Q: The target is an acylphosphatase from Acinetobacter: MQQGFYLTVMGKVQGVGYRRWFAKQAQAKGLTGYVKNLANGEVEAVIYGERCAVQEMLDQSLVGPSRAEVTYLHYRSYDQTDDQGFSIVR

The starting binder is a nanobody: QVQLQESGGGLVQPGGSLRLSCAASGSIVSKSHVGWYRQAPGKQREPVAISTKIGITRYAEPVKGRFTISRDNAQNKVYLQMNSLKPEDTAVYYCWLLNTRLLLHSWGQGTQVTVSS

A model of the two together, with the target as the first chain:
């Protein structure tokens, strides 16, 4: 069963390797979408793929790499349209 | 849908302690990420403490060393022990729960904590 989410990640999440870590996790799980820093200090992402893999990615997004300090995750359902793999967006 | 109900707030003098409790409907706390957030008048809701389902805890800088988040999985409850309270800790405190397997993302109704002389 395929599932997609838009999420925002809050906390100490920029400048700590979060996007690179996130992309590696998502690629390893076969997910498509992107991860991007926001001007407000948060990170946004879209993840799409197999339901269990997406749910694992949501769980992992609260963990982050060792230098990150994630404090909140917001997510909502999202329809993916054009992503062919998983990318880091500037 | 899981319902969360906070309790244990109140009026306390600076330097005092309070223990907040959050009761969750259903047997879900052990399989969920949980946390405490607070909102002071005129401010945005801010994180206080989070406990991930894999055992990682994190605290906001202003509360590190003073507050402790904990769980009672058997009672399906989440706690926040607040020590050395300061006037700046005055806020409504909200319990938060995320279960990614059930796609549940819930907030409690809040409990008022007031720290004043």
């Amino acid at each position: 069963m395929q599932q997609g989410f838009y999420l925002t990640v809050m906390g100490k999440v920029q400048g700590v390797g979060y996007r690179r870590w996130f992309a590696k996790q998502a690629q390893a799980k076969g997910l498509t979408g992107y991860v991007k820093n926001l001007a407000n200090g948060e990170v946004e992402a879209v993840i799409y793929g197999e339901r269990c893999a997406v749910q694992e990615m949501l769980d992992q997004s609260l963990v982050g790499p060792s230098r990150a300090e994630v404090t909140y995750l917001h997510y909502r359902s999202y329809d993916q349209t054009d992503d062919q793999g998983f990318s880091i967006v500037r | 849908q899981v319902q969360l109900q906070e309790s244990g707030g109140g009026l306390v003098q600076p330097g005092g302690s309070l223990r907040l409790s959050c009761a969750a409907s259903g047997s879900i706390v052990s399989k969920s990420h949980v946390g405490w957030y607070r909102q002071a008048p005129g401010k945005q809701r801010e994180p206080v403490a989070i406990s991930t389902k894999i055992g990682i805890t994190r605290y906001a800088e202003p509360v590190k060393g003073r507050f402790t988040i904990s769980r009672d999985n058997a009672q399906n409850k989440v706690y926040l022990q607040m020590n050395s309270l300061k006037p700046e800790d005055t806020a409504v405190y909200y319990c938060w729960l995320l279960n990614t397997r059930l796609l549940l993302h819930s907030w409690g109704q809040g409990t008022q904590v007031t720290v004043s002389s």

Where do they meet?

A: Every structure and outcome here is a model's prediction, not a measurement. The site spans a target helix carrying L58, D59, L62 and V63, a loop with E69, and strands bearing F5, T71, Y72 and Y75. All three CDRs and several framework residues touch it. Nanobody numbering is sequential, and edits are made to the parent sequence, meaning the best binder so far.

Q: Is L98H/T100I predicted to out-bind the parent sequence?

A: No, it falls far short. In the parent's CDR3, L98 rests against target Y75, and T100 hydrogen-bonds to target D59. Isoleucine lacks threonine's hydroxyl, but without a reliable pose the cause is uncertain.

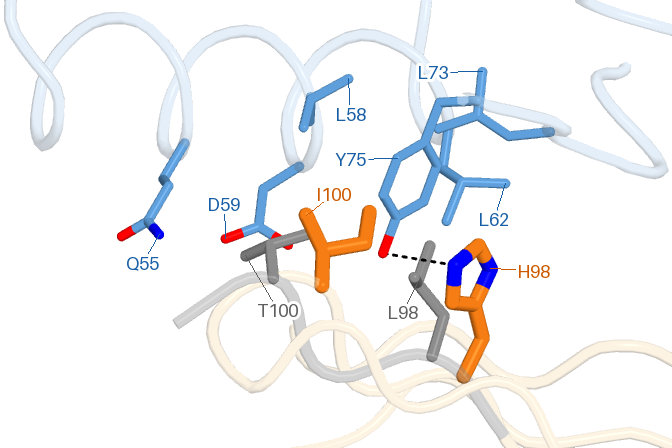
L98H/T100I near target D59 and Y75, with old side chains gray, new ones orange and target residues blue. Only one of the repeated predictions is pictured each time, with dashes for its possible hydrogen bonds; only those that persist from model to model count as bonds in the text.

Q: Is predicted binding better, worse or the same with I50D/L103Q?

A: Far worse. Binder I50 in CDR2 and L103 in CDR3 originally touch target T71 and F5, respectively. The design cannot be placed confidently, though polar replacements plausibly suit those contacts poorly.

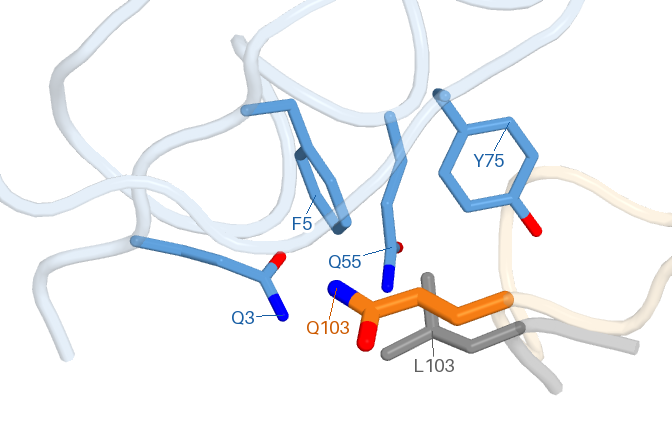
L103Q laid onto the parent's pose, near target F5 and Y75.

Q: Characterise the predicted outcome of R58I/L103F.

A: Impaired binding. Isoleucine cannot reproduce the hydrogen bonds from CDR2's R58 to the backbone of target L62 and V63. The pose is uncertain, leaving the new ring's role unknown.

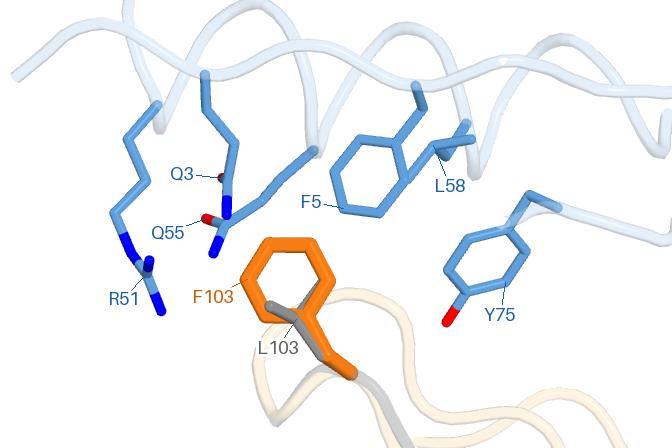
L103F near target F5, L58 and Y75.

Q: Can I56E/T100S beat the parent sequence in the predictions?

A: No, it falls short. Binder S100 keeps the hydrogen bond to target D59 but stops packing against L58, while CDR2 positions 54 and 56 lose target V63. New CDR3 contacts apparently fail to compensate.

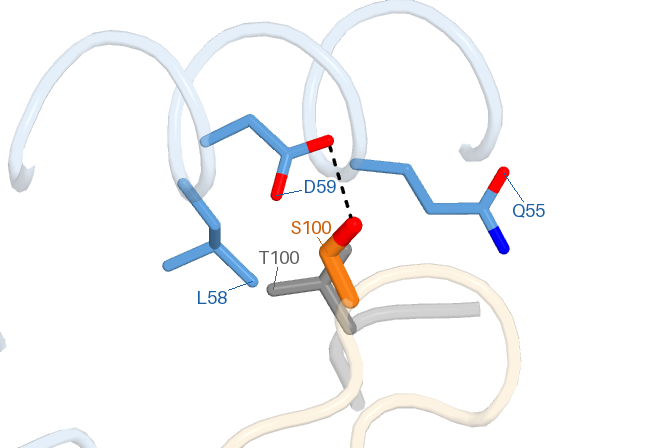
T100S near target L58 and D59.

Q: Is R58I/W96F expected to bind better, worse or the same?

A: Far worse. It removes the arginine's hydrogen bonds and shrinks a CDR3 ring that lies against target L62 and Y72. No dependable pose shows which matters more.

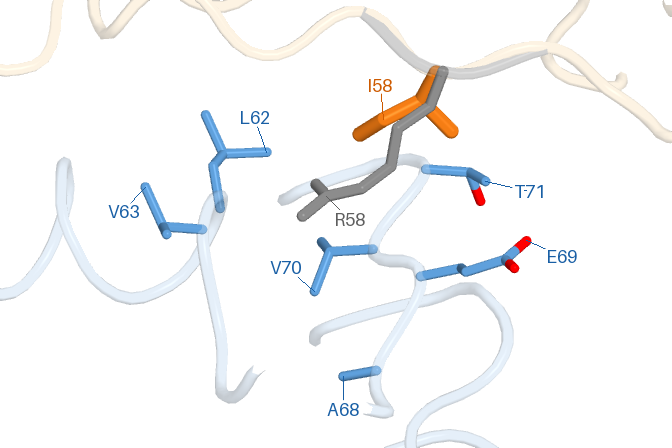
R58I laid onto the parent's pose, near target L62, V63 and E69.

Q: What is the computed outcome of T52L/L103F?

A: Improved binding, making this the parent sequence. In CDR2, T52 has no stable contact, whereas L52 meets target L62 and V63. Binder F103 reaches beyond target F5 to Q3, R51, Q55, L58 and Y75, between helix and strands. Both edits probably bury more surface, though neither is isolated.

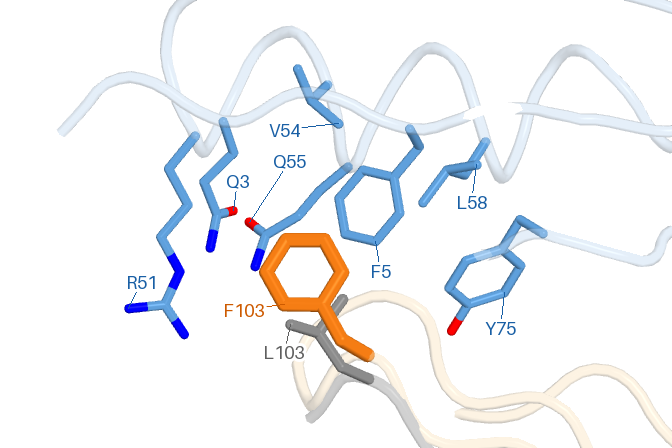
L103F among target F5, R51, Q55, L58 and Y75.

Q: Is I50H/L52D predicted to out-bind this new parent?

A: No, it falls far short. Its placement is unreliable, but the parent's contacts with target T71, L62 and V63 are at stake. Burying aspartate against the hydrophobic pair would likely be costly.

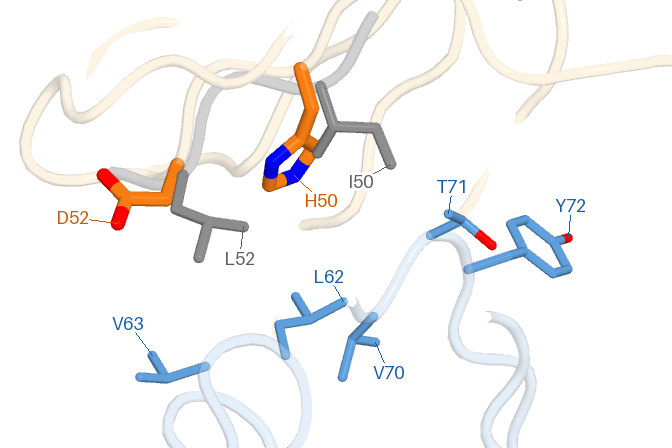
I50H/L52D near target L62, V63 and T71.

Q: Does L98F/L104P come out better, worse or the same?

A: Far worse in predicted binding. Binder F98 adds target L62 and L73 to its Y75 contact, but P104 only grazes Y75, losing leucine's backbone hydrogen bond. Proline restricts the backbone and may distort CDR3, where W96, T100 and R101 also lose contacts.

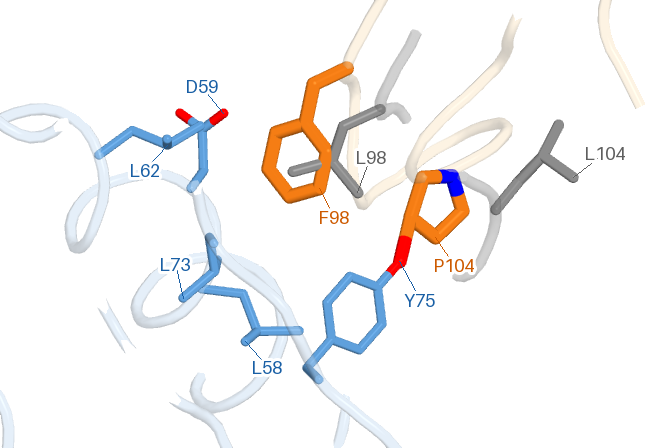
L98F/L104P near target L62, L73 and Y75.

Q: Characterise the modelled outcome of L98F/H105F.

A: Greatly improved binding, and this becomes the parent sequence. Binder F98 spans target L58, L62, L73 and Y75, where leucine meets only Y75. Binder F105 lies against target Y72 and Y75, where histidine merely brushes Y75. The rings seem to fill out a hydrophobic patch. Binder L104's hydrogen bond disappears here too, so its loss alone is unlikely to explain the proline design.

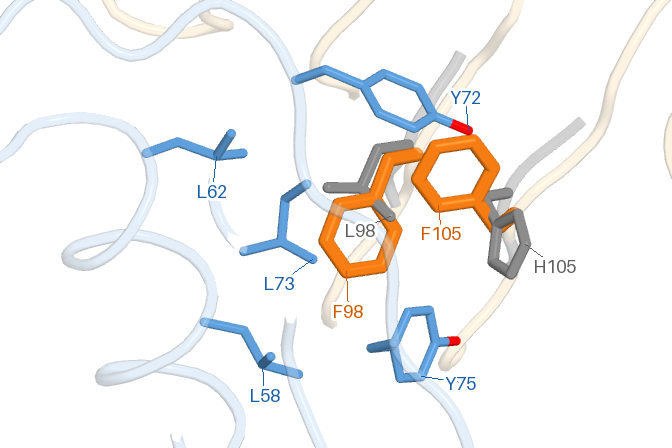
L98F/H105F near target L58, L62, Y72, L73 and Y75.

Q: Can R58F/F98V be expected to out-bind that parent?

A: No, it falls far short. Binder F58 touches target T71 but forfeits hydrogen bonds to the backbone of L62, V63 and V70. Binder V98 retains only target Y75, apparently too short to reach the helix.

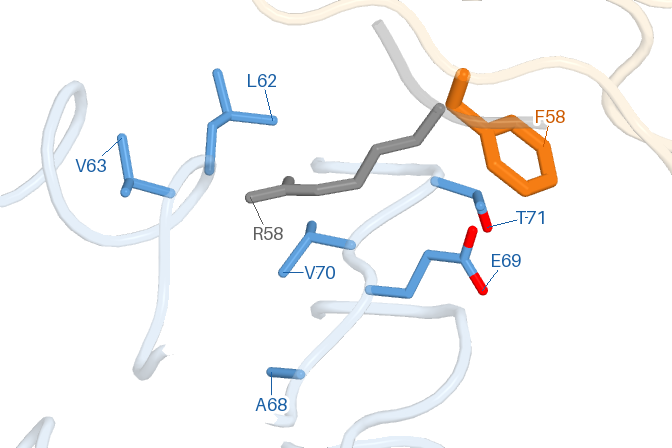
R58F near target L62, V63, V70 and T71.

Q: Is modelled binding better, worse or the same with I50L/R58E?

A: Worse. Binder L50 keeps target T71 and adds V70. However, binder E58 loses arginine's hydrogen bonds and sits near target E69, as does binder E61, suggesting repulsion between negative charges.

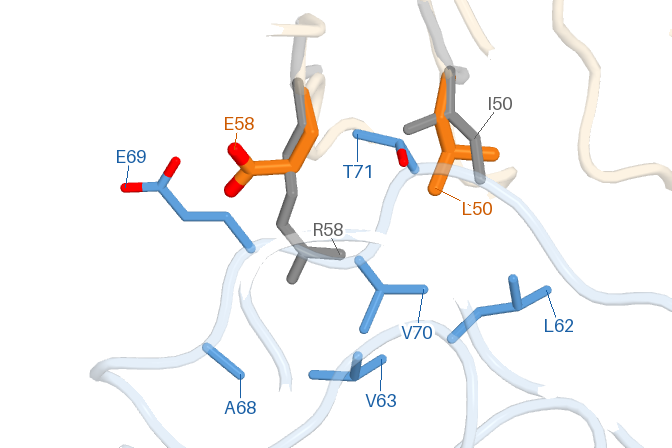
I50L/R58E near target E69, V70 and T71.

Q: What outcome is predicted for I50V/F98L?

A: Impaired binding. Binder V50 still touches target T71, while binder L98 holds target L73 and Y75 but releases L58 and L62. Losing the helix is a plausible cause, though the valine may contribute.

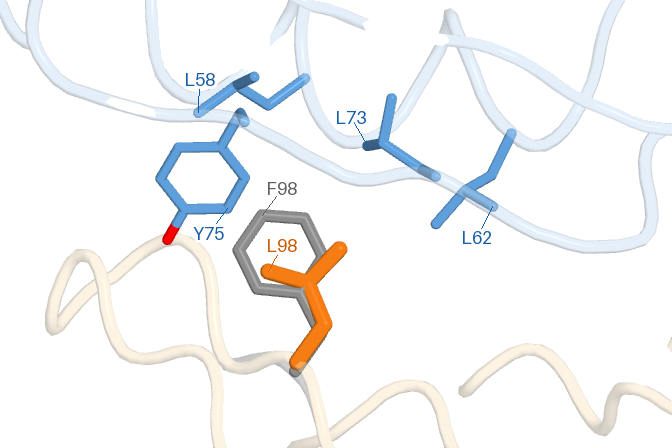
F98L near target L58, L62, L73 and Y75.

Q: Is F98Y/T100W computed to out-bind the parent sequence?

A: No, it falls far short. Binder Y98 contacts the helix but leaves target L73 and Y75. Binder W100 touches target D59 without threonine's hydrogen bonds to Q55 and D59. The added hydroxyl and bulk may fit poorly here.

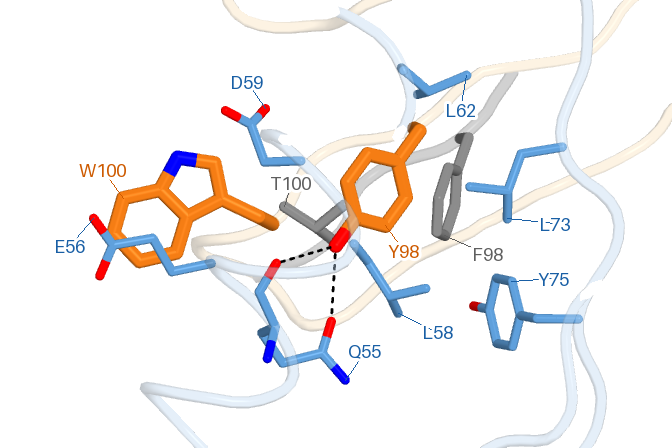
F98Y/T100W near target Q55, D59, L73 and Y75.

Q: Is the prediction for I50A/L52V better, worse or the same?

A: Worse. Binder A50 keeps target T71, but V52 loses target V63, and binder R58 no longer bonds to target L62 and V70. Smaller side chains may leave CDR2 less well supported.

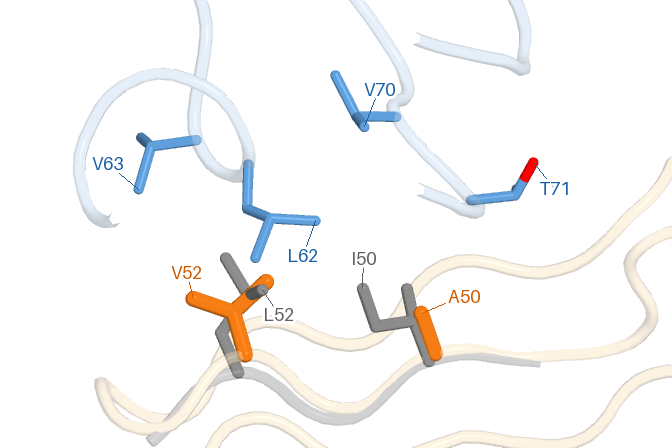
I50A/L52V near target L62, V63 and T71.

Q: Characterise the predicted outcome of R58N/R101E.

A: Essentially unchanged binding, so the parent sequence stays. Binder N58 loses the bonds to target L62 and V63 but keeps the V70 backbone bond and E69 contact. In CDR3, E101 gives up a salt bridge to target D59, while its backbone still bonds to target Q55. Neither arginine appears indispensable.

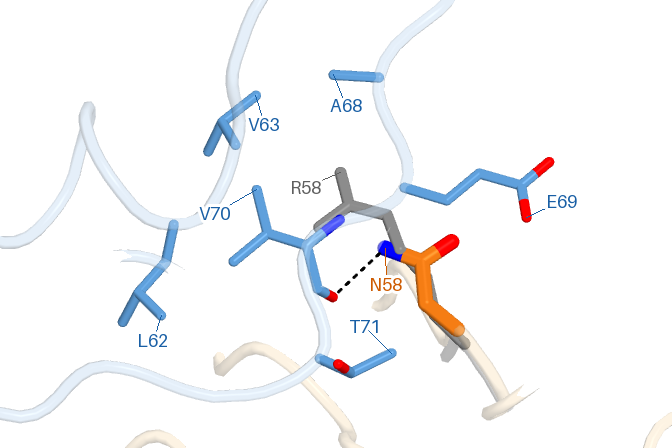
R58N near target E69 and V70.

Q: Can R58K/R101Y surpass the parent's predicted binding?

A: No, it falls far short. Binder K58 trades arginine's contacts for a bond to the backbone of target A68. Binder Y101 keeps its backbone bond to target Q55 but loses the salt bridge, and binder T100 loses its own bond to Q55. Positive charge at 58 seems insufficient, although the tyrosine could also be responsible.

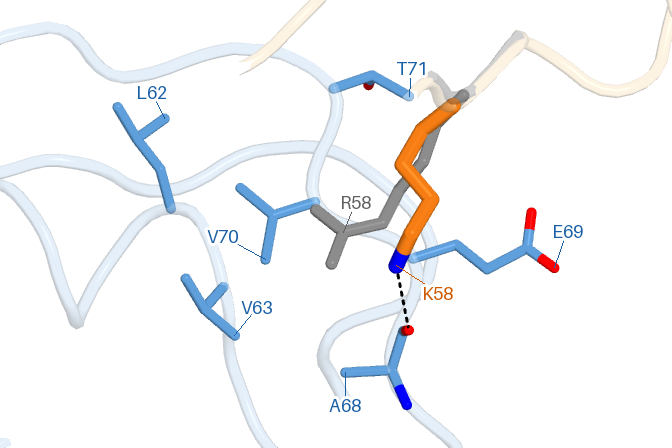
R58K near target A68, E69 and V70.

Q: Is L52Y/F105L expected to bind better, worse or the same?

A: Far worse. Binder Y52 still meets target L62 and V63, but L105 leaves target Y72 and Y75 and only skims L73. Binder P47 and I50 also shed contacts, suggesting a looser fit along the strands.

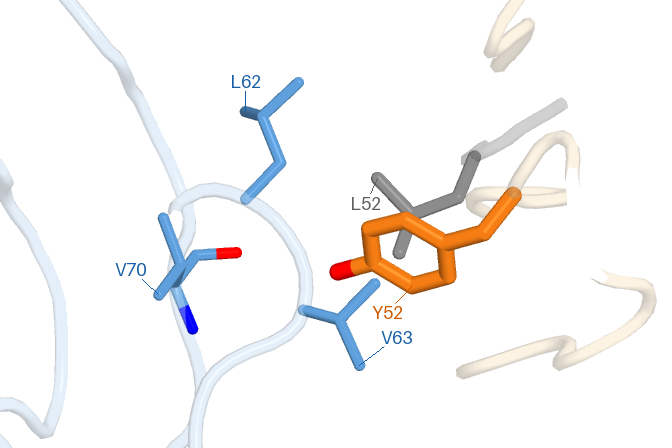
L52Y near target L62 and V63.

Q: Characterise the computed outcome of L52K/Y59F.

A: Impaired binding. Binder K52 loses target V63 and bonds to the backbone of target L62 and V70, perhaps displacing binder R58, whose bonds to that stretch vanish. Binder position 59, in CDR2, hardly reaches target T71 with either ring.

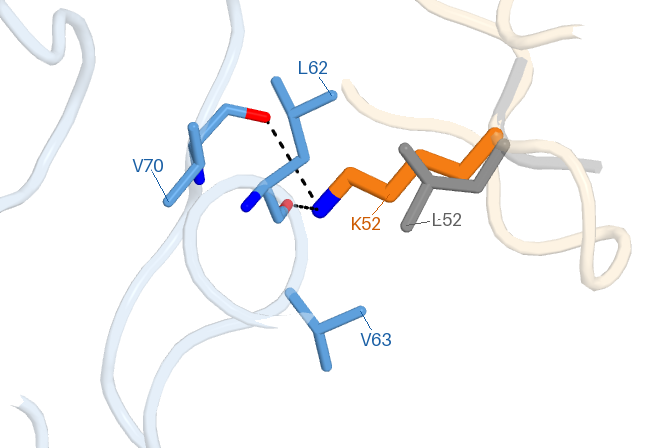
L52K near target L62, V63 and V70.

Q: Which design is best overall?

A: T52L/L98F/L103F/H105F, predicted to bind far better than the start: QVQLQESGGGLVQPGGSLRLSCAASGSIVSKSHVGWYRQAPGKQREPVAISLKIGITRYAEPVKGRFTISRDNAQNKVYLQMNSLKPEDTAVYYCWLFNTRLFLFSWGQGTQVTVSS

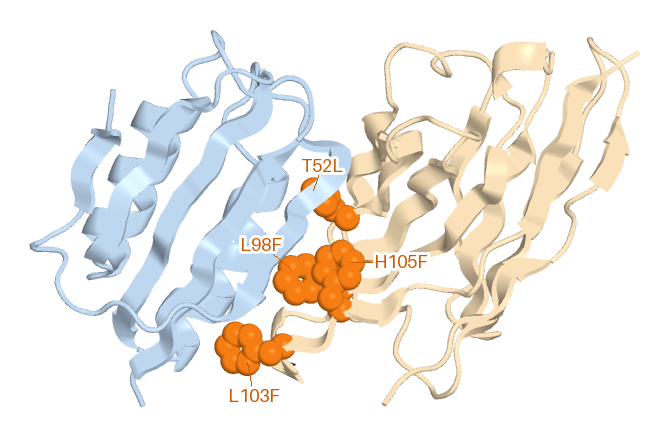
The final complex, with the target pale blue, the binder pale orange and side chains differing from the start as orange spheres.

Q: What does this target want from a binder?

A: The predictions favor hydrophobic coverage of its helix and neighboring strands. In CDR3, that means phenylalanine at 98 bridging target L58 and L62 to L73 and Y75, at 103 between target F5 and the helix, and at 105 against target Y72 and Y75. In CDR2, they favor leucine at 52 on target L62 and V63, with isoleucine retained at 50.

Around that patch they favor hydrogen bonding: threonine at binder 100 for target D59, and arginine at binder 58 for the target backbone, with asparagine tolerated alongside R101E.

Designs fare worse with charge at binder 50 or 52, glutamate near target E69, proline at binder 104, bulk at 100, or smaller replacements for the rings at 98 and 105. Because the edits come in pairs, these preferences for single positions remain inferences.